# Side-chain substitutions in a nanobody against ribosomal protein S24e

An arginine projects from a helix of the target, 30S ribosomal protein S24e of a Nitrososphaerales archaeon, offering a nanobody both a charged tip to pair with and a long stem to lie against.

Target: MAFEVIEERENPLLNRREVICVFPDGAGKITRADVVKAVSEKFSVPSEQIIPISIKHSHGIRDITATVYIYKNLDDAKRQLPKHIILRLLPKEERKKLLEQQRKPKEEKKQ

Starting nanobody: QVQLQESGGGLVQAGGSLRLSCAASGSISDDDDITWYRQAPGKQREWVATMLTEHLTVYASSVEGRFTLSRDNAKNTVYLQMNSLKPEDTAVYYCNLWSPDGDYWGQGTQVTVSS

Backbone model:
Amino acid sequence: MAFEVIEERENPLLNRREVICVFPDGAGKITRADVVKAVSEKFSVPSEQIIPISIKHSHGIRDITATVYIYKNLDDAKRQLPKHIILRLLPKEERKKLLEQQRKPKEEKKQ
Amino acid sequence: QVQLQESGGGLVQAGGSLRLSCAASGSISDDDDITWYRQAPGKQREWVATMLTEHLTVYASSVEGRFTLSRDNAKNTVYLQMNSLKPEDTAVYYCNLWSPDGDYWGQGTQVTVSS
Repeated sequence: MAFEVIEERENPLLNRREVICVFPDGAGKITRADVVKAVSEKFSVPSEQIIPISIKHSHGIRDITATVYIYKNLDDAKRQLPKHIILRLLPKEERKKLLEQQRKPKEEKKQ
Repeated sequence: QVQLQESGGGLVQAGGSLRLSCAASGSISDDDDITWYRQAPGKQREWVATMLTEHLTVYASSVEGRFTLSRDNAKNTVYLQMNSLKPEDTAVYYCNLWSPDGDYWGQGTQVTVSS
């Protein structure tokens, strides 16, 4: 599947690489999982290091534009990014574990 | 292409309540996440709450215990019940649909909480 990297920059302040890709004729064909796989292969990085931020498309345009961040250290991502973005990346069991930890202390306090 | 329309914003006194609605033009799938964000003037957009697949709800610590997500699939609508509102909750609230094929955003609804 063909795609183009139209922007790539290192962000040393946030310790991440920021990548913008265009997938020609990708509307209706490309998902976030496909984007992660393509970027993983292109940049030779593990899929776990690749965090999809957005996939934009407009009516009448079949190209999609994907923004992803690549983190060598996932602790930086967990510190910087909203919780729901991180939860989408974790296996369902780990997402449940984090939710239970957050809910247990507050539920006991409320009762 | 899915369109989202937020509603329910307005002016409210501190301690009051509002319910925001996010209505989708199409069906909301179990594979979709629905997220509320907010943005105050001059600040970065802030995550508020997300309803994940399998109906898991997660909240930012600043709103947990005060805000509650709910969903009406027959109306393709997600609600954000906001209780015990504070002036710091003042912002434009945006609804986001996170689907496997892309993001969809509403236009936003203004919430203003007076002290």

Every statement about binding here rests on computed structures and their computed evaluation, not on measurement. Residues are numbered sequentially along each chain, without an antibody numbering scheme.

The arginine is target R88, met by binder D33, T35 and W98. The binder's framework covers target H84, CDR2 reaches target L87, K92 and L99, and CDR3 runs past target R32, I55 and H57. Each mutant is built from and compared with the reference, the best design so far.

## G to D at position 102

When introduced into this binder, G to D at position 102 is predicted to impair binding severely. The CDR3 glycine only grazes target R32, I55 and H57, yet the mutant yields no reliable complex. The loop may need glycine's small size or backbone freedom here.

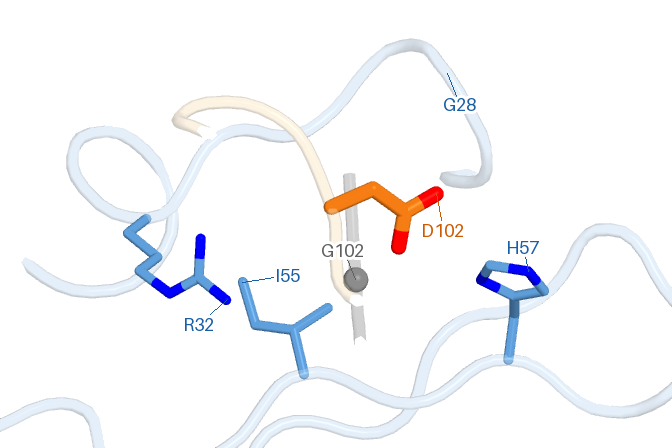
G to D at position 102 near target R32, I55 and H57, with the old side chain gray, the new one orange and target residues blue. Only one of the repeated predictions is pictured each time, with dashes for its possible hydrogen bonds; the text counts only contacts that most of the models share.

## W to K at position 98

W to K at position 98 is likely, relative to the reference, detrimental to binding. The CDR3 tryptophan rests against target R32, I53 and R88. Lysine gives up that broad surface and brings a positive charge close to R32, which plausibly outweighs a new salt bridge between binder E54 and target R95.

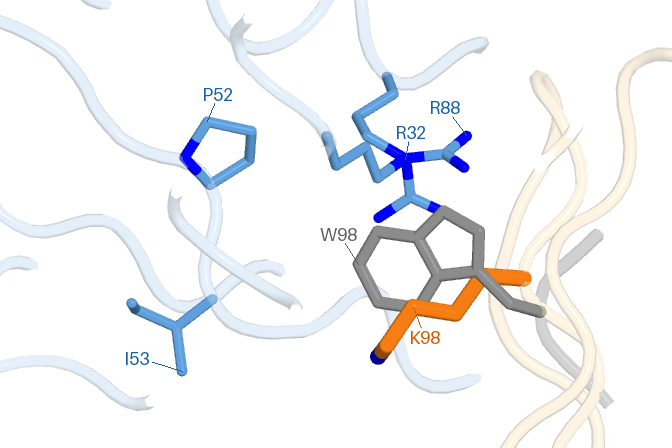
W to K at position 98, with target R32, P52, I53 and R88.

## G to V at position 102 and Y to T at position 104

With G to V at position 102 and Y to T at position 104 applied, predicted binding is reduced. Valine leans on target H57, but threonine replaces neither the tyrosine's hydrogen bond to that histidine nor its packing. Binder D101 also loses its backbone hydrogen bond to H57. Either substitution could be responsible.

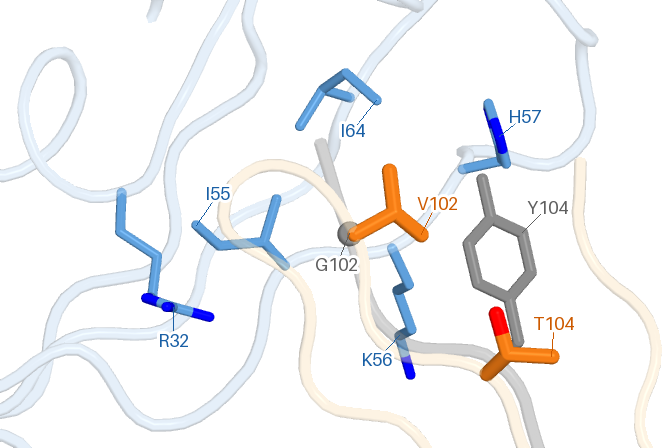
The substitutions at positions 102 and 104, with target I55, K56 and H57.

## L to T at position 56 and D to E at position 101

Together, L to T at position 56 and D to E at position 101 impair predicted binding. Threonine in CDR2 still touches target L99, and glutamate keeps the backbone hydrogen bond to target H57. Binder V58 slips off target L87, but the contacts otherwise explain little.

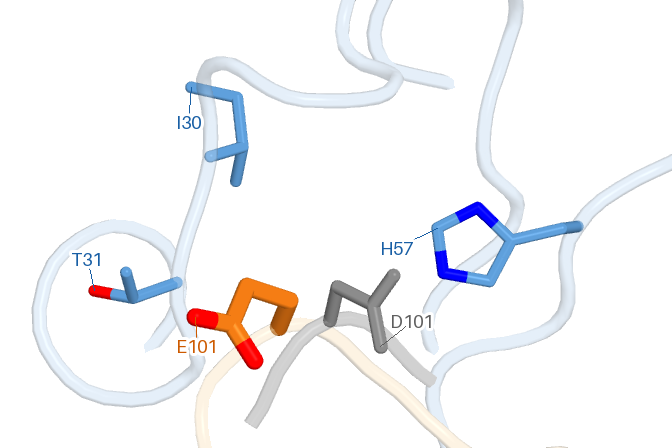
D to E at position 101, with target I30, T31 and H57.

## D to E at position 33 and G to Q at position 102

Combining D to E at position 33 with G to Q at position 102 is likely to be strongly detrimental. Glutamate in CDR1 extends its salt bridging from target R88 to R95, and glutamine lies against target I55 and hydrogen-bonds to H57. However, binder D101 loses its bond to H57 and binder Y104 its packing there. A side chain at 102 may disturb its neighbors, though the pair cannot be separated.

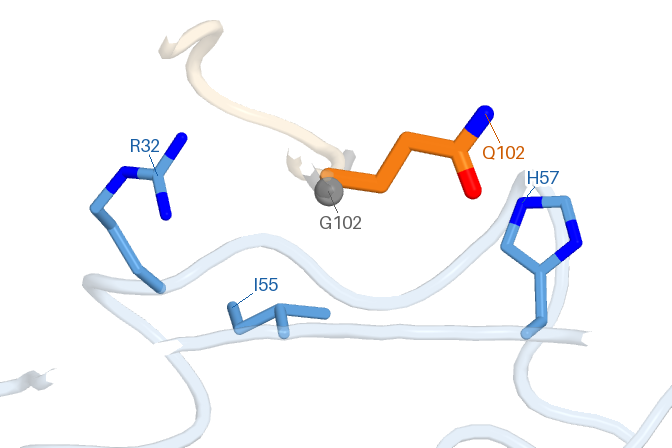
G to Q at position 102, with target R32, I55 and H57.

## D to T at position 33

With D to T at position 33 applied, binding is expected to be enhanced. Aspartate's salt bridge to target R88 is gone, but threonine nestles against that arginine and hydrogen-bonds to target R95, as does the backbone of binder L52. Close fit seems to matter more here than opposite charge. This mutant becomes the reference.

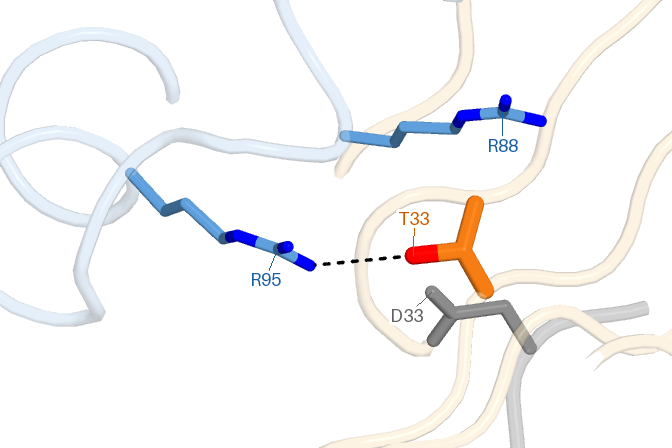
D to T at position 33, with target R88 and R95.

## W to R at position 98

In the new reference, W to R at position 98 is predicted to impair binding greatly. Tryptophan sits among target R32, P52, I53 and R88, whereas arginine gives no credible complex. A positive charge between target arginines is probably a poor substitute for the ring.

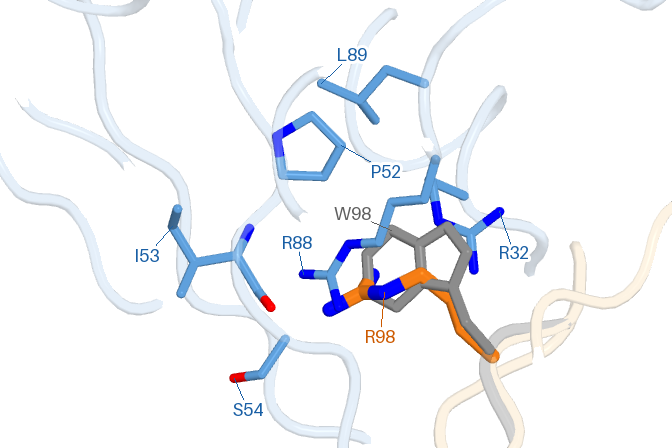
W to R at position 98, overlaid on the reference pose, with target R32, P52 and R88.

## W to L at position 98

W to L at position 98 is likely very detrimental to binding. The model again finds no dependable arrangement. Leucine is uncharged, so repulsion cannot be the whole story: the site seems to need a large, flat side chain spanning target R32 and R88.

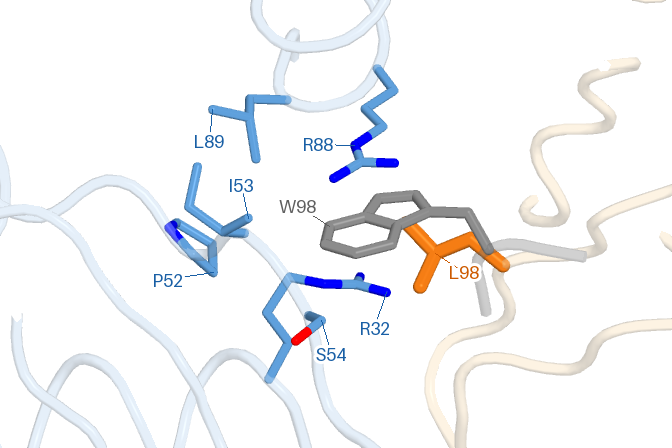
W to L at position 98, overlaid on the reference pose, with target R32, I53 and R88.

## H to M at position 55 and G to Y at position 102

With H to M at position 55 and G to Y at position 102 applied, predicted binding is sharply reduced. Methionine keeps the histidine's contact with target L99, and tyrosine spreads over target I55, H57 and I64. Yet hydrogen bonds vanish from binder D101 and Y104 to target H57, and from binder L52 to target R95. Crowding at 102 would fit the earlier mutants, although methionine may contribute.

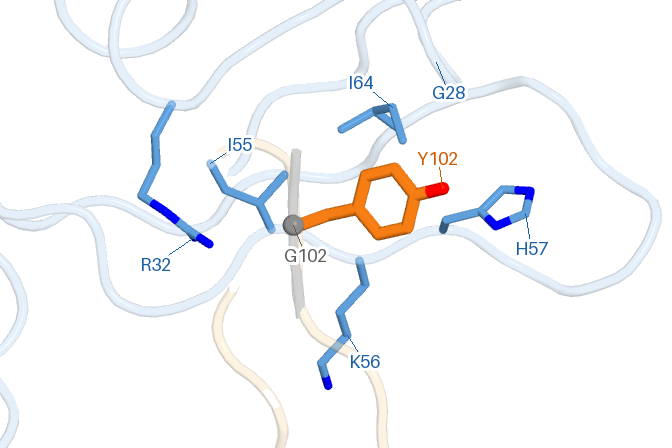
G to Y at position 102, with target I55, H57 and I64.

## D to S at position 31 and W to N at position 98

Introducing D to S at position 31 with W to N at position 98 severely impairs predicted binding. The pair removes a CDR1 salt bridge to target K92 along with the tryptophan ring, and no trustworthy complex emerges. Losing the ring could suffice, so serine's effect remains unknown.

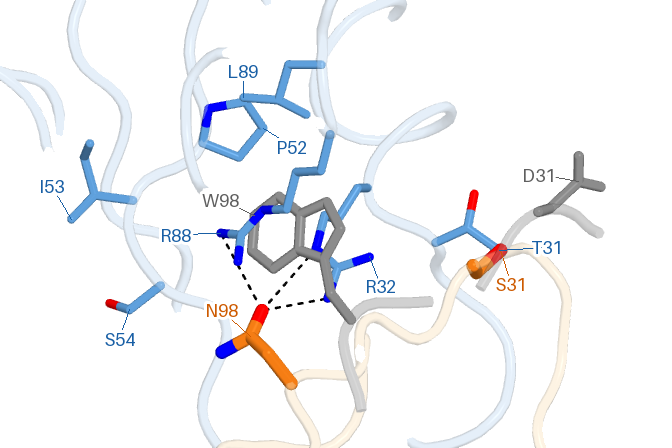
The substitutions at positions 31 and 98, with target R32, P52 and R88.

## T to W at position 53

T to W at position 53 is likely highly detrimental to binding. The CDR2 threonine lies against target R95, while tryptophan meets target K92 instead. Hydrogen bonds from binder L52 to R95 and from binder Y104 to target H57 disappear, suggesting that the bulk unseats the nanobody.

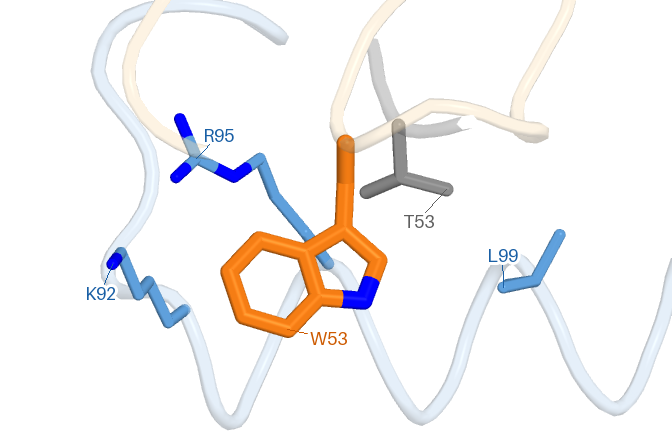
T to W at position 53, with target K92, R95 and L99.

## W to K at position 98, alongside T33

With W to K at position 98 applied to the reference carrying T33, binding is expected to be greatly reduced. This time lysine gives no convincing complex at all, consistent with a need for the ring between target R32 and R88.

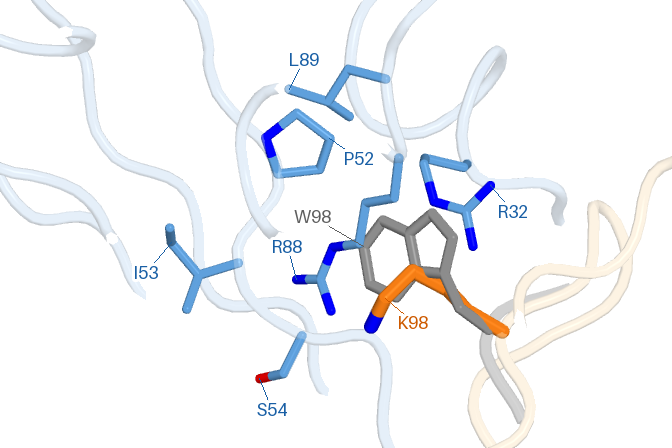
W to K at position 98, overlaid on the reference pose, with target R32, P52 and R88.

## P to Y at position 100 and D to Y at position 101

Introduced together, P to Y at position 100 and D to Y at position 101 improve predicted binding. Both positions keep their backbone hydrogen bonds, to target R32 and H57 respectively. Y100 now also touches target T31, and Y101 covers the target loop from G28 to T31. The added surface probably explains the gain, though neither tyrosine is tested alone. Both enter the reference.

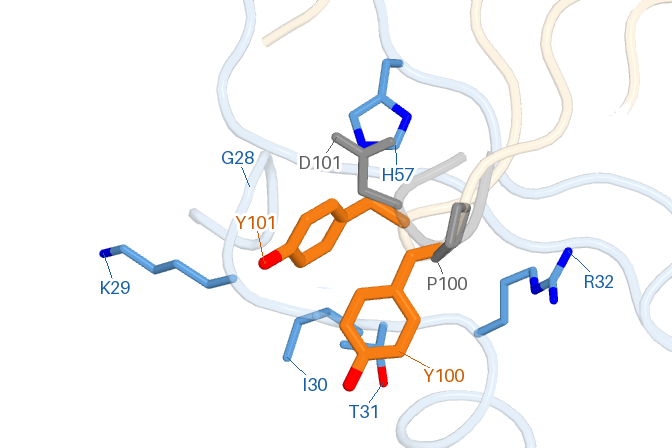
Tyrosine substitutions at positions 100 and 101, with target G28 to R32 and H57.

## T to W at position 53 and S to W at position 99

Pairing T to W at position 53 with S to W at position 99 is likely very detrimental. Position 99 retains its backbone hydrogen bond to target R32, but the nanobody shifts and W53 finds no stable partner. Binder L52 and L56 lose their holds on target R95. Since W53 is unfavorable alone, W99 cannot be judged.

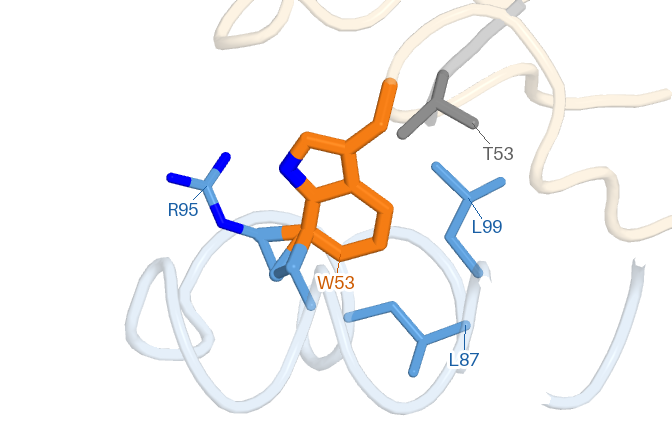
T to W at position 53, with target L87, R95 and L99.

## D to W at position 30 and L to F at position 52

With D to W at position 30 and L to F at position 52 applied, predicted binding falls steeply. The CDR1 aspartate only skims target K92 and R95, while the CDR2 leucine fits against target L87 and R88. The mutant has no reliable placement, and either larger side chain might crowd the site.

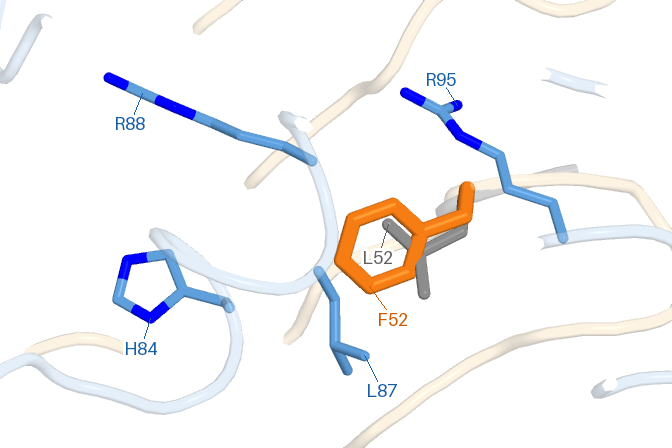
L to F at position 52, overlaid on the reference pose, with target L87, R88 and R95.

## V to Y at position 58

When introduced into this binder, V to Y at position 58 improves predicted binding. The CDR2 valine hardly reaches target K83 and L87, whereas tyrosine settles against L87, apparently filling spare room. Binder W98 gains a hydrogen bond to the backbone of target R88. Binder Y101 loses its bond to target H57, which therefore seems dispensable. This mutant becomes the reference.

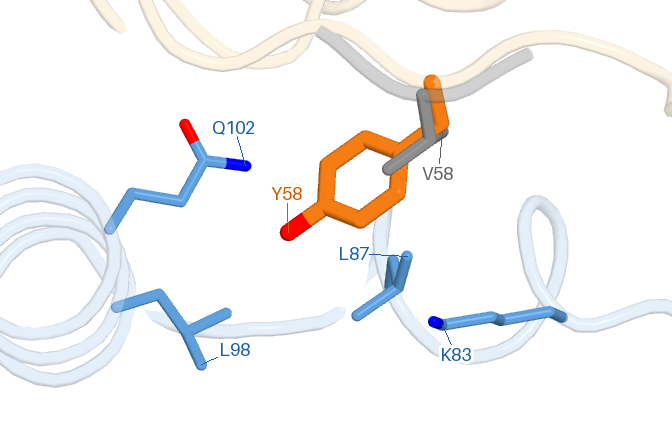
V to Y at position 58, with target K83, L87 and L98.

## L to N at position 52 and D to V at position 103

L to N at position 52 with D to V at position 103 is likely strongly detrimental, and no credible complex results. Asparagine puts a polar group where leucine meets target L87 and R88. In the reference, D103 pairs backbone to backbone with target I55 and H57, and its side chain hydrogen-bonds to the I55 backbone, which valine's cannot. Either loss could matter.

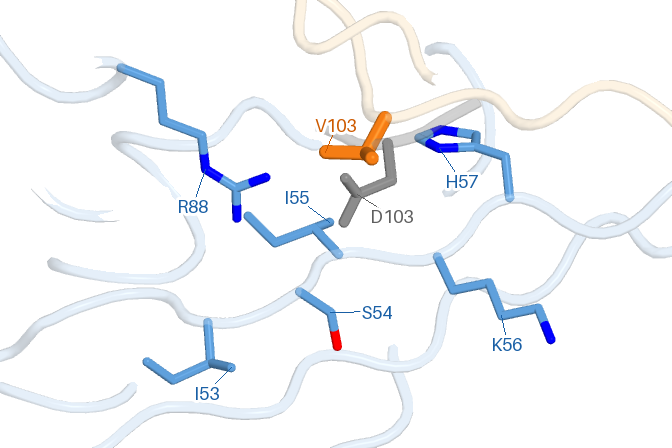
D to V at position 103, overlaid on the reference pose, with target S54 to H57.

## What the target wants from a binder

The best design carries T33, Y58, Y100 and Y101. Its interface is modelled with confidence, and it is predicted to bind far better than the starting nanobody.

Final sequence: QVQLQESGGGLVQAGGSLRLSCAASGSISDDDTITWYRQAPGKQREWVATMLTEHLTYYASSVEGRFTLSRDNAKNTVYLQMNSLKPEDTAVYYCNLWSYYGDYWGQGTQVTVSS

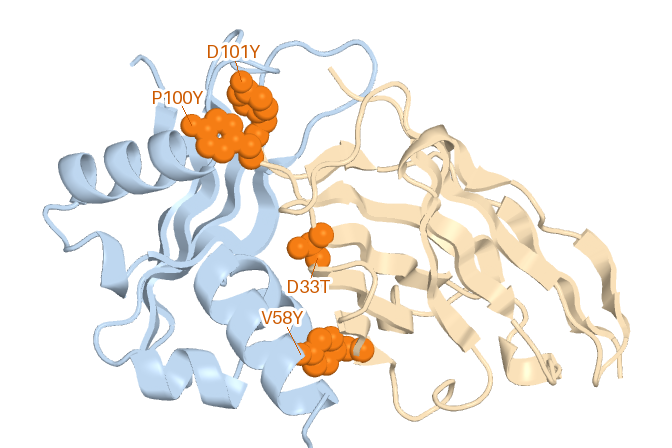
The final complex, with the target pale blue, the binder pale orange and the side chains that differ from the start as orange spheres.

The predictions favor tryptophan at binder position 98, between target R32 and R88, over the basic, aliphatic and polar alternatives tried. Along the target's helical surface, they favor threonine over aspartate at 33, beside R88 and R95, and tyrosine at 58, against L87. In CDR3, they favor paired tyrosines at 100 and 101 over the target's G28 to T31 loop, and glycine at 102.

Binder L52, D103 and Y104 are changed only in pairs, so the case for keeping them rests partly on their contacts with target L87, I55 and H57 respectively. Framework Y37 and W47, against target H84, remain untested.

The predictions argue against losing the ring at 98, placing tryptophan at 53 or adding a side chain at 102. Although this site is rich in arginine and lysine, they favor close packing and well-placed hydrogen bonds over simply supplying negative charge.